Target, a glyoxalase-like domain-containing protein from Actinomycetes: MIINLSSVVIDAAEPEPEGAFWHRLLGGSITRTPSHHFVQAPGLPVLVIQSAPGQIAPNWPDGTSQQMHLDFTVDDLAAADRTALEAGATRLRPTDDVHPEEDGSRIYASPAGHPFCLRSA

Starting design, a 70-residue minibinder: GFPFEIDFNYDPKYIAENFEEAYESLEKSFEEVIRTLKEEGGEEYIEELEKKFKEAFEELYRIYEEERKQ

Co-folded model of the target and the binder:
Amino acid sequence: MIINLSSVVIDAAEPEPEGAFWHRLLGGSITRTPSHHFVQAPGLPVLVIQSAPGQIAPNWPDGTSQQMHLDFTVDDLAAADRTALEAGATRLRPTDDVHPEEDGSRIYASPAGHPFCLRSA
Amino acid sequence: GFPFEIDFNYDPKYIAENFEEAYESLEKSFEEVIRTLKEEGGEEYIEELEKKFKEAFEELYRIYEEERKQ
Repeated sequence: MIINLSSVVIDAAEPEPEGAFWHRLLGGSITRTPSHHFVQAPGLPVLVIQSAPGQIAPNWPDGTSQQMHLDFTVDDLAAADRTALEAGATRLRPTDDVHPEEDGSRIYASPAGHPFCLRSA
Repeated sequence: GFPFEIDFNYDPKYIAENFEEAYESLEKSFEEVIRTLKEEGGEEYIEELEKKFKEAFEELYRIYEEERKQ
């Protein structure tokens, strides 16, 4: 038996802001339908942004425990931080500016409030 | 307009150097969209979707060829 990861489905009250964010952050293609936006970056599973009008932003790490997040390894954390903020992310922890040669990881929220991490290689 | 839009955010130099990866990524997107339409409704749009993706594949190739000439 073989199991493969085909996609990661992400709920958003408004698919366009969320899909556009992931497309700006990751590059690749975006295919928009009325109910789903599909972001495909090379080397990643398809991110399927699904319309969910009742979606409420998670309150990580101090709130709801029913969340899952994506971890990304980046080669330049300061550049990735700038790209993420320009794409529409919010820093969650830490919230101060990234030093040019900083190592480590940082937690962000997408426009729909989904936590994700950027981590230096 | 149409119910489907396909946009790219690739550096043309990336496409020139990594065309096979970019092409395969677009194929994965196509497959996922088709599966979603079959499972959740929208099979009547598959023919038009195939046309849109064909145009997207051709555009990807056109970018590849133009950048390679430079």

The site centered on the target strand from Ser29 to Thr33 and the neighboring sheet surface, including Ser7, His36, Phe38, Gln40, Val46 and Val48. Helical His23 and the loops around Gly28, Pro34 and Pro42 bordered it. In the starting model, the binder's strand paired with the backbone of target Ile30 and Arg32, while its second helix lay across the sheet.

Structures and outcomes were computed rather than measured, so every statement about binding is a prediction from a modeled interface. Each trial edited the working design, meaning the best binder found up to that point.

## Trial 1: positions 28 and 32

Lys28 to Glu and Glu32 to Asp, both in the second helix, reduced predicted binding and were dropped. The lysine had rested on target Gln40, and the glutamate on target Phe38, Val46 and Val48. A shorter aspartate might cover that hydrophobic patch less well, but the variant could not be placed reliably enough to tell.

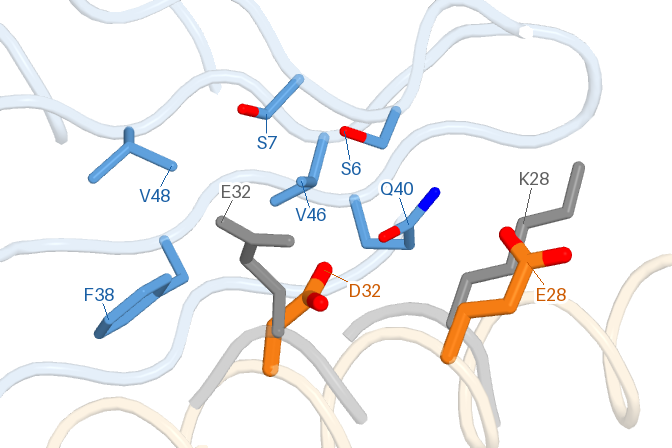
Binder edits Lys28 to Glu and Glu32 to Asp with target Phe38, Gln40, Val46 and Val48; old side chains are gray, new ones orange and target residues blue. Here and below, any dashes link polar atoms that lie close in one sampled model; the discussion ignores those that don't recur across predictions.

## Trial 2: positions 28 and 40

Lys28 to Ile and Glu40 to Asp, in the same helix, left predicted binding essentially unchanged and were not kept. The original residues had touched target Gln40 and hydrogen-bonded to target His36, respectively. The new pose was too uncertain to show whether either contact survived.

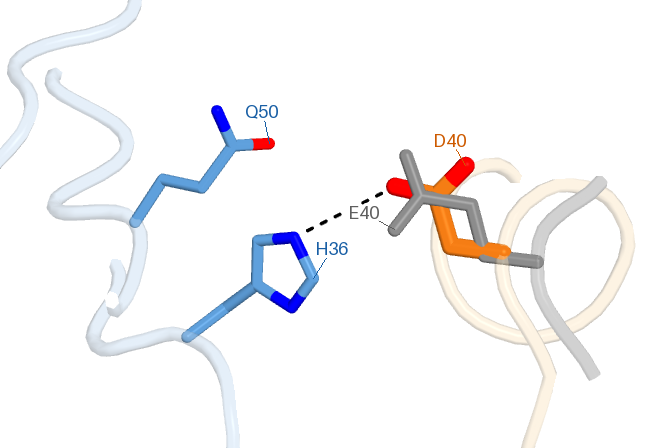
Binder edit Glu40 to Asp with target His36 and Gln50.

## Trial 3: positions 29 and 33

With Ser29 to Phe and Val33 to Tyr, predicted binding was reduced, and the starting design stayed. From the second helix, the serine had met target Gln40, and the valine target Thr31 and Phe38. Aromatic rings may have been too bulky between helix and sheet, though no dependable pose was available to check this.

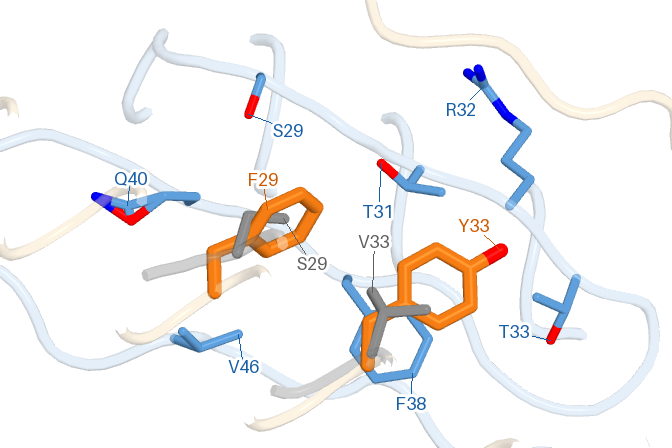
Binder edits Ser29 to Phe and Val33 to Tyr with target Thr31, Phe38 and Gln40.

## Trial 4: positions 4 and 28

Phe4 to Met, in the N-terminal loop, and Lys28 to Gly, in the second helix, made no appreciable difference to predicted binding. Neither was retained. The old side chains had lain against target Thr33 and Gln40, respectively. The new geometry was unresolved, but tolerance of glycine suggested that the lysine contributed little.

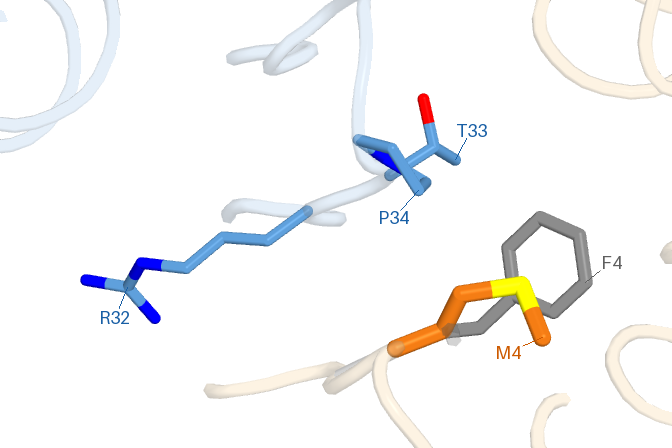
Binder edit Phe4 to Met with target Arg32, Thr33 and Pro34.

## Trial 5: positions 25 and 29

After Ser25 to Arg and Ser29 to Asn in the second helix, predicted binding was about the same, so both were set aside. Binder Ser25 had touched target Gln40 and Pro42, whereas arginine met Pro42 and Gly43 and hydrogen-bonded to the target's Leu44 backbone. The asparagine simply rested on target Gln40, as serine had. The added hydrogen bond brought no evident net gain.

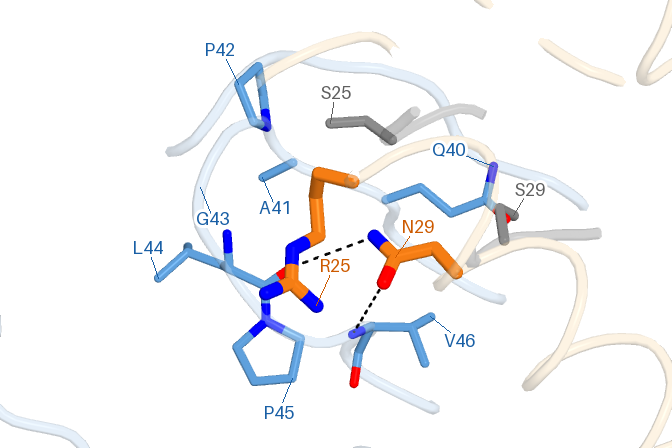
Binder edits Ser25 to Arg and Ser29 to Asn with target Gln40, Pro42, Gly43 and Leu44.

## Trial 6: positions 32 and 40

The second-helix edits Glu32 to Asp and Glu40 to Leu left predicted binding roughly level and were not adopted. Position 32 exchanged its packing on target Phe38, Val46 and Val48 for a hydrogen bond to Gln40. Position 40 traded its bond to target His36 for contact with Val9. The binder shifted, breaking the salt bridge from its Asp7 to target Arg32, so gains and losses may have canceled.

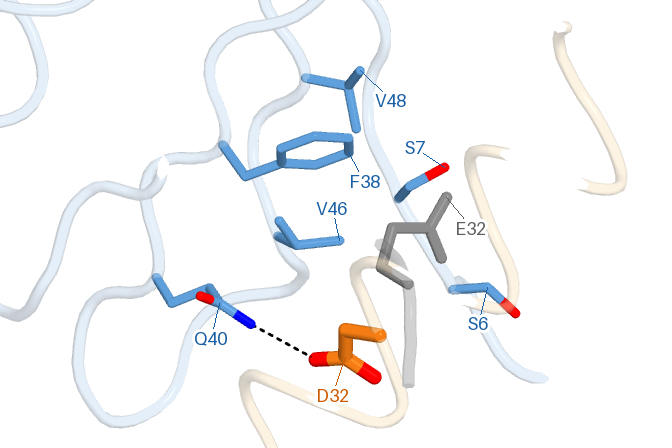
Binder edit Glu32 to Asp with target Phe38, Gln40, Val46 and Val48.

## Trial 7: positions 8 and 29

Phe8 to Leu, in the strand, and Ser29 to Asn, in the second helix, improved predicted binding and entered the working design. Leucine preserved the contact with target Ser29. Asparagine stayed against target Gln40 and now hydrogen-bonded to the backbone of target Ser29 and Phe38 and the side chains of target Ser29 and Thr31.

An amide both donates and accepts hydrogen bonds, which suits this polar spot. The same asparagine had formed no such network in trial 5, alongside binder Phe8 and Arg25, so the smaller leucine may have let it settle into place.

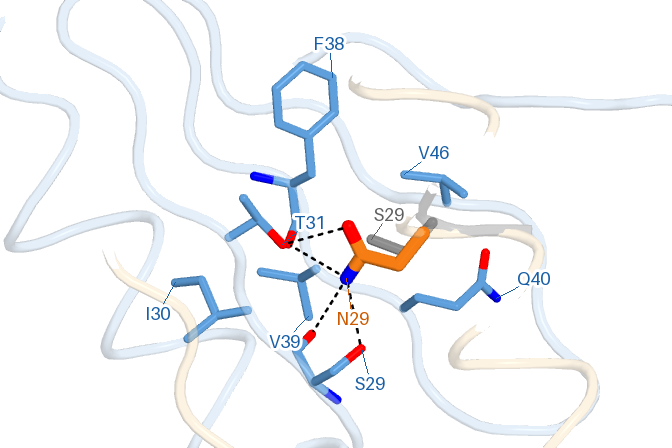
Binder edit Ser29 to Asn with target Ser29, Thr31, Phe38 and Gln40.

## Trial 8: positions 3 and 4

With Pro3 to Asn and Phe4 to Ile in the N-terminal loop, predicted binding improved, and both were carried forward. Proline had packed against target Pro34 and phenylalanine against target Thr33, while their replacements only grazed that stretch. Binder Phe2 took over those contacts, and binder Glu5 lost a salt bridge to target Arg32. These exchanges did not clearly explain the gain.

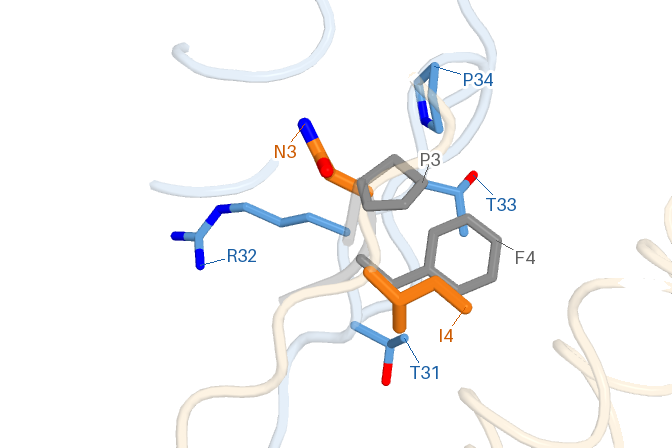
Binder edits Pro3 to Asn and Phe4 to Ile with target Thr31 through Pro34.

## Trial 9: positions 8 and 10

Leu8 to His, in the strand, and Tyr10 to Arg, in the following loop, reduced predicted binding and were discarded. Histidine only brushed target Ser29, where leucine had packed. Arginine found no stable partner, whereas tyrosine had covered target Gly28 and Pro42. Binder Asn9 also lost its hold on target His23. Both positions appeared to prefer less polar side chains, though their effects were not separated.

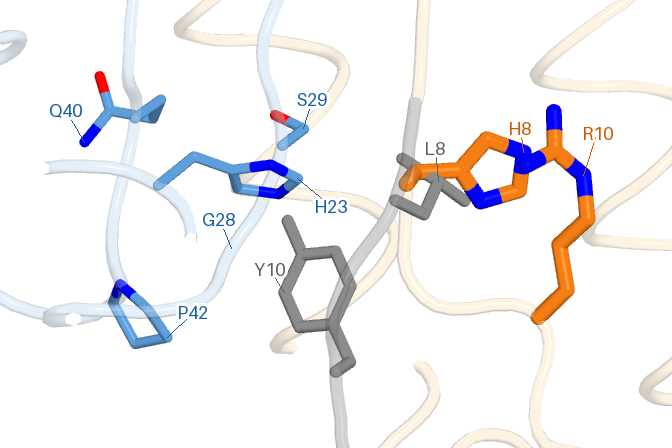
Binder edits Leu8 to His and Tyr10 to Arg with target His23, Gly28, Ser29 and Pro42.

## Trial 10: positions 2 and 10

The loop edits Phe2 to Asn and Tyr10 to Glu lowered predicted binding, leaving the working design as it was. Position 2 let go of target Thr33 and Pro34, and position 10 left target Gly28 and Pro42 for a glancing contact with Arg24. Binder Asn9 again disengaged from target His23. Aromatic rings pack well against proline, so losing either could have mattered.

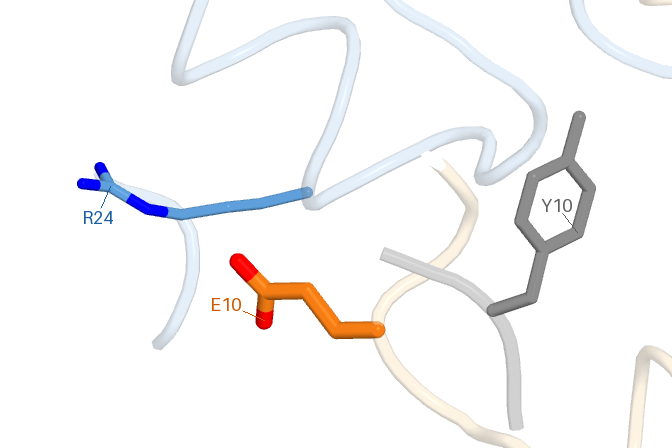
Binder edit Tyr10 to Glu with target Arg24, the old binder overlaid on the new pose.

## Trial 11: positions 32 and 44

Glu32 to Tyr, in the second helix, and Glu44 to Lys, in the third, improved predicted binding and were both kept. Tyrosine retained the contacts with target Phe38, Val46 and Val48, reached Ser6 and Ser7, and hydrogen-bonded to Ser7. A hydroxyl-tipped ring plausibly matched this serine-edged hydrophobic patch better than a carboxylate did. Position 44 had no lasting target contact before or after, although a charge effect remained possible.

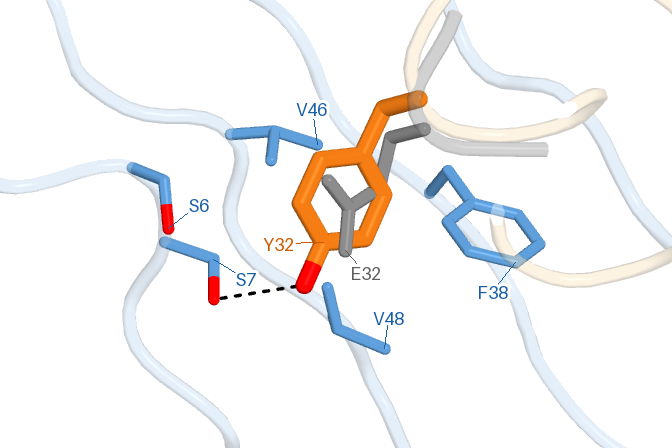
Binder edit Glu32 to Tyr with target Ser6, Ser7, Phe38, Val46 and Val48.

## Trial 12: positions 4 and 32

After Ile4 to Phe and Tyr32 to Glu, predicted binding was reduced, and neither reversion was kept. The loop phenylalanine regained target Thr33, but the helical glutamate reached only target Phe38 and Val46, giving up Ser6, Ser7 and Val48. This supported a role for the tyrosine without isolating it.

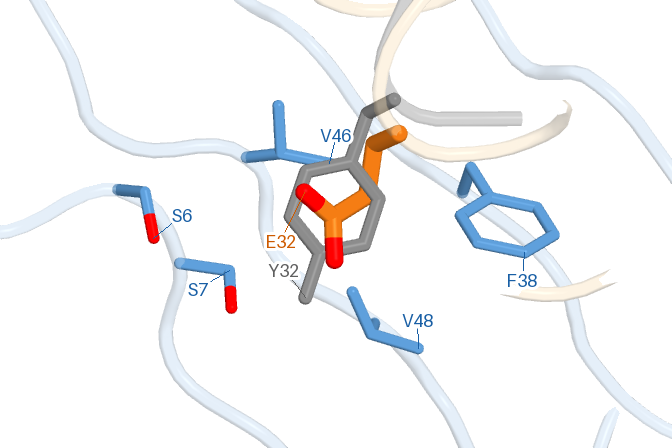
Binder edit Tyr32 to Glu with target Ser6, Ser7, Phe38, Val46 and Val48.

## Trial 13: positions 8 and 33

Leu8 to Lys, in the strand, and Val33 to Ala, in the second helix, reduced predicted binding and were dropped. Position 8 moved from target Ser29 to His23, Arg24, Gly27 and Gly28, while alanine kept target Phe38 but lost Thr31. In the shifted pose, binder Glu5 and Asp7 lost their backbone bonds to target Arg32 and Ile30, and binder Asn3 paired with Arg32 instead. The new bonds apparently did not compensate for the original strand alignment.

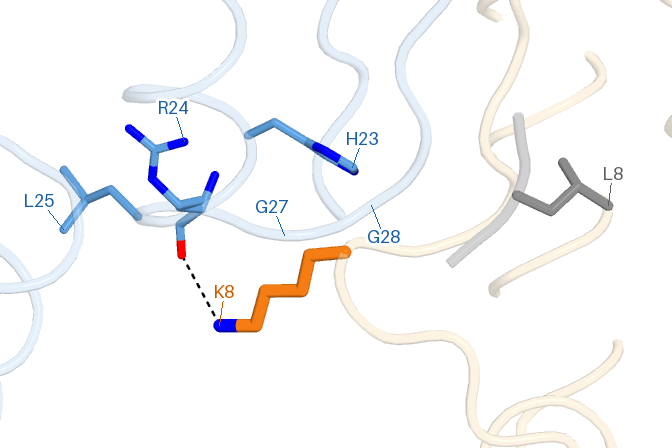
Binder edit Leu8 to Lys with target His23, Arg24, Gly27 and Gly28, the old binder overlaid on the new pose.

## Trial 14: positions 3 and 8

With Asn3 to Glu in the loop and Leu8 to Thr in the strand, predicted binding fell sharply, and the pair was rejected. Position 3 remained marginal to the interface. Threonine only skimmed target Ser29, binder Asn29 lost a hydrogen bond to that serine, and binder Tyr10 left target Pro42. The short, branched threonine may have supported its neighbors less well than leucine.

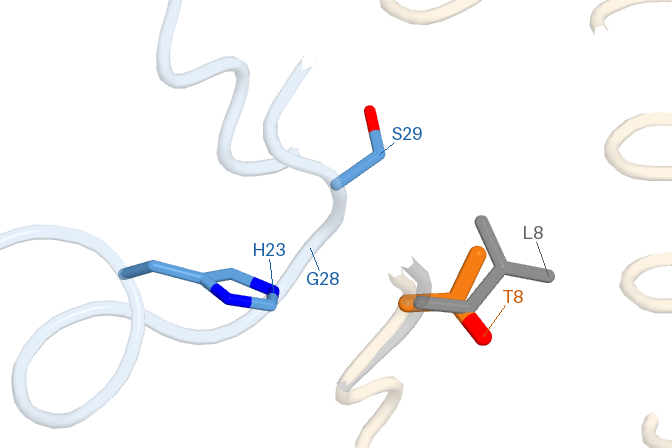
Binder edit Leu8 to Thr with target His23, Gly28 and Ser29.

## Trial 15: positions 4 and 8

Ile4 to Met and Leu8 to Phe greatly reduced predicted binding and were not retained. The loop methionine gained packing against target Thr33, and phenylalanine in the strand still met target Ser29. Binder Asn29, however, lost its bond to the target's Phe38 backbone. That fitted the idea that a ring at position 8 hindered the asparagine, but the modest contact changes did not explain so large a drop.

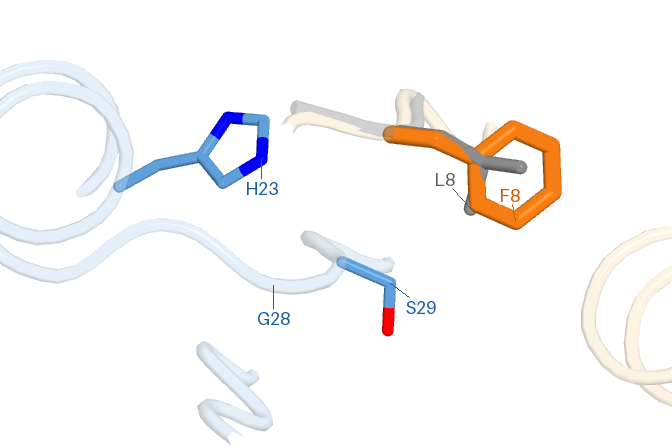
Binder edit Leu8 to Phe with target His23, Gly28 and Ser29.

## Trial 16: positions 9 and 53

Asn9 to Ser, just past the strand, and Phe53 to Tyr, in the third helix, brought a large reduction in predicted binding. Both were discarded. Serine still touched target His23 and paired with Gly28, but lost the bond to the His23 backbone and the contact with Gly27. Tyrosine stayed on target Thr31 and added a hydrogen bond to it. Serine's shorter reach or the cost of burying a hydroxyl could have been responsible.

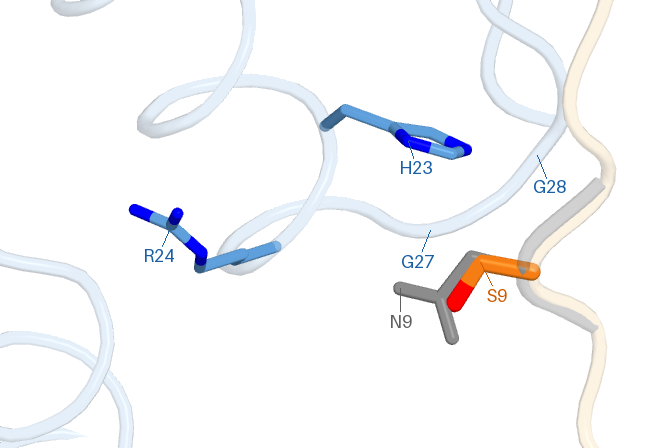
Binder edit Asn9 to Ser with target His23, Gly27 and Gly28.

## Trial 17: positions 7 and 32

Following Asp7 to Glu in the strand and Tyr32 to Gln in the second helix, predicted binding was reduced, and the working design stood. Glutamate preserved the backbone pairing with target Ile30 and the salt bridge to Arg32, and also touched His23. Glutamine kept target Phe38 and Val46 but lost Ser6, Ser7 and Val48, making the missing tyrosine the likelier cause.

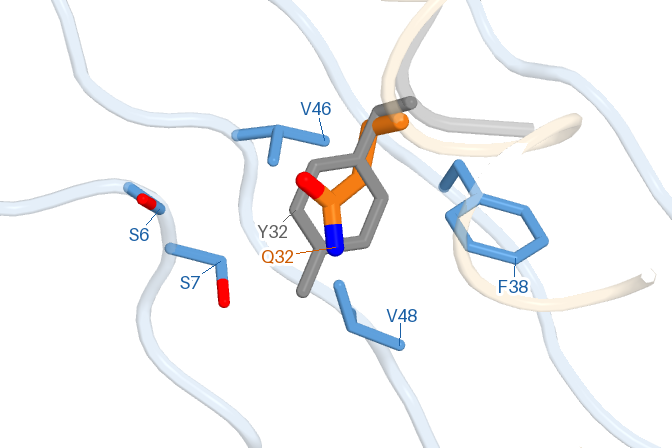
Binder edit Tyr32 to Gln with target Ser6, Ser7, Phe38, Val46 and Val48.

## Trial 18: positions 35 and 40

Arg35 to Tyr and Glu40 to Asp, both in the second helix, reduced predicted binding and were set aside. Neither residue at position 35 engaged the target consistently, and both acids at position 40 only brushed target Ser35 and His36. The contacts offered no explanation.

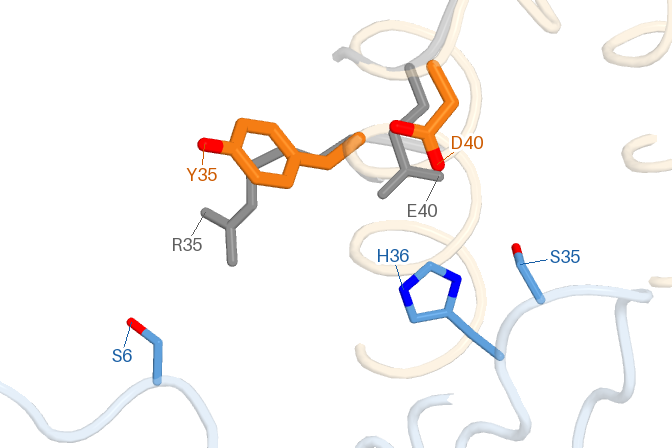
Binder edits Arg35 to Tyr and Glu40 to Asp with target Ser6, Ser35 and His36.

## Trial 19: positions 14 and 27

Tyr14 to Phe, in the first helix, and Glu27 to Phe, in the second, improved predicted binding and joined the working design. Position 14 lay against target Pro42 with or without its hydroxyl, and position 27 made no persistent target contact in either form. The contacts left the gain unexplained, though changed packing within the binder was possible.

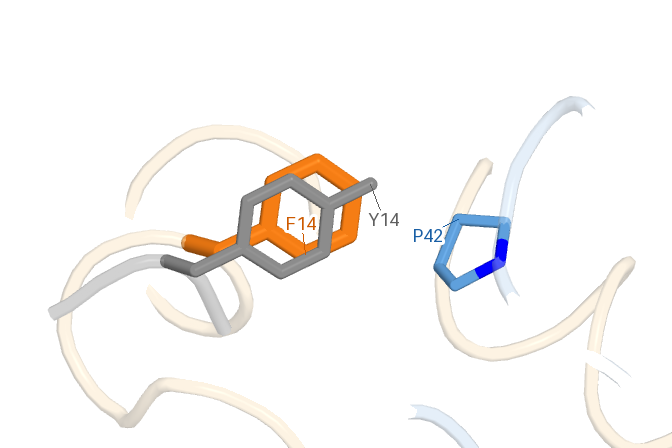
Binder edit Tyr14 to Phe with target Pro42.

## The final design

The working design after trial 19 was the best overall, with predicted binding greatly improved over the start. It carried Pro3 to Asn, Phe4 to Ile, Phe8 to Leu, Tyr14 to Phe, Glu27 to Phe, Ser29 to Asn, Glu32 to Tyr and Glu44 to Lys, and its interface was modeled with confidence.

Final sequence: GFNIEIDLNYDPKFIAENFEEAYESLFKNFEYVIRTLKEEGGEKYIEELEKKFKEAFEELYRIYEEERKQ

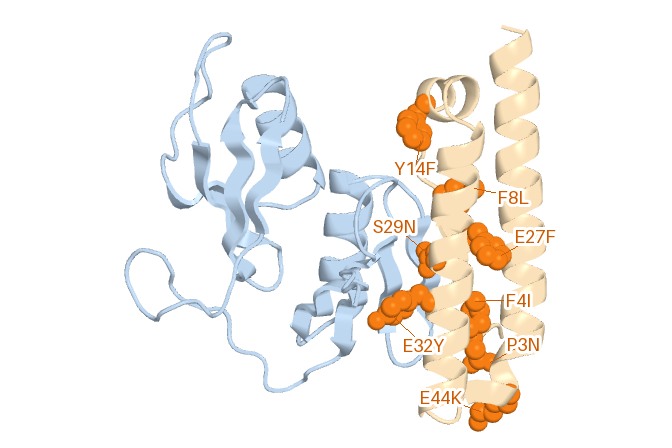
The whole final complex, with the target pale blue, the binder pale orange and side chains that differ from the start as orange spheres.

## What the predictions favored

Because edits came in pairs, preferences at single positions remained inferences. The predictions favored a binder strand paired through positions 5 and 7 with target Arg32 and Ile30, with an acid at position 7 facing the arginine. Next came leucine at position 8 against target Ser29, asparagine at position 9 reaching the target's His23 backbone, and aromatic rings at positions 10 and 14 over target Pro42.

Across the sheet, they favored asparagine at binder position 29 for hydrogen bonds around target Ser29 and Thr31, and tyrosine at position 32 to cover target Phe38, Val46 and Val48 while bonding to Ser7. Binder Val33 and Phe53 supplied nonpolar packing against target Thr31, while binder position 28 appeared more tolerant.

The predictions argued against polar, charged or aromatic replacements for binder Leu8, charge at position 10, bulky rings at 29 and 33 together, an acid or amide in place of Tyr32, and serine at 9 combined with tyrosine at 53. They also disfavored gaining hydrogen bonds at the expense of the original strand pairing.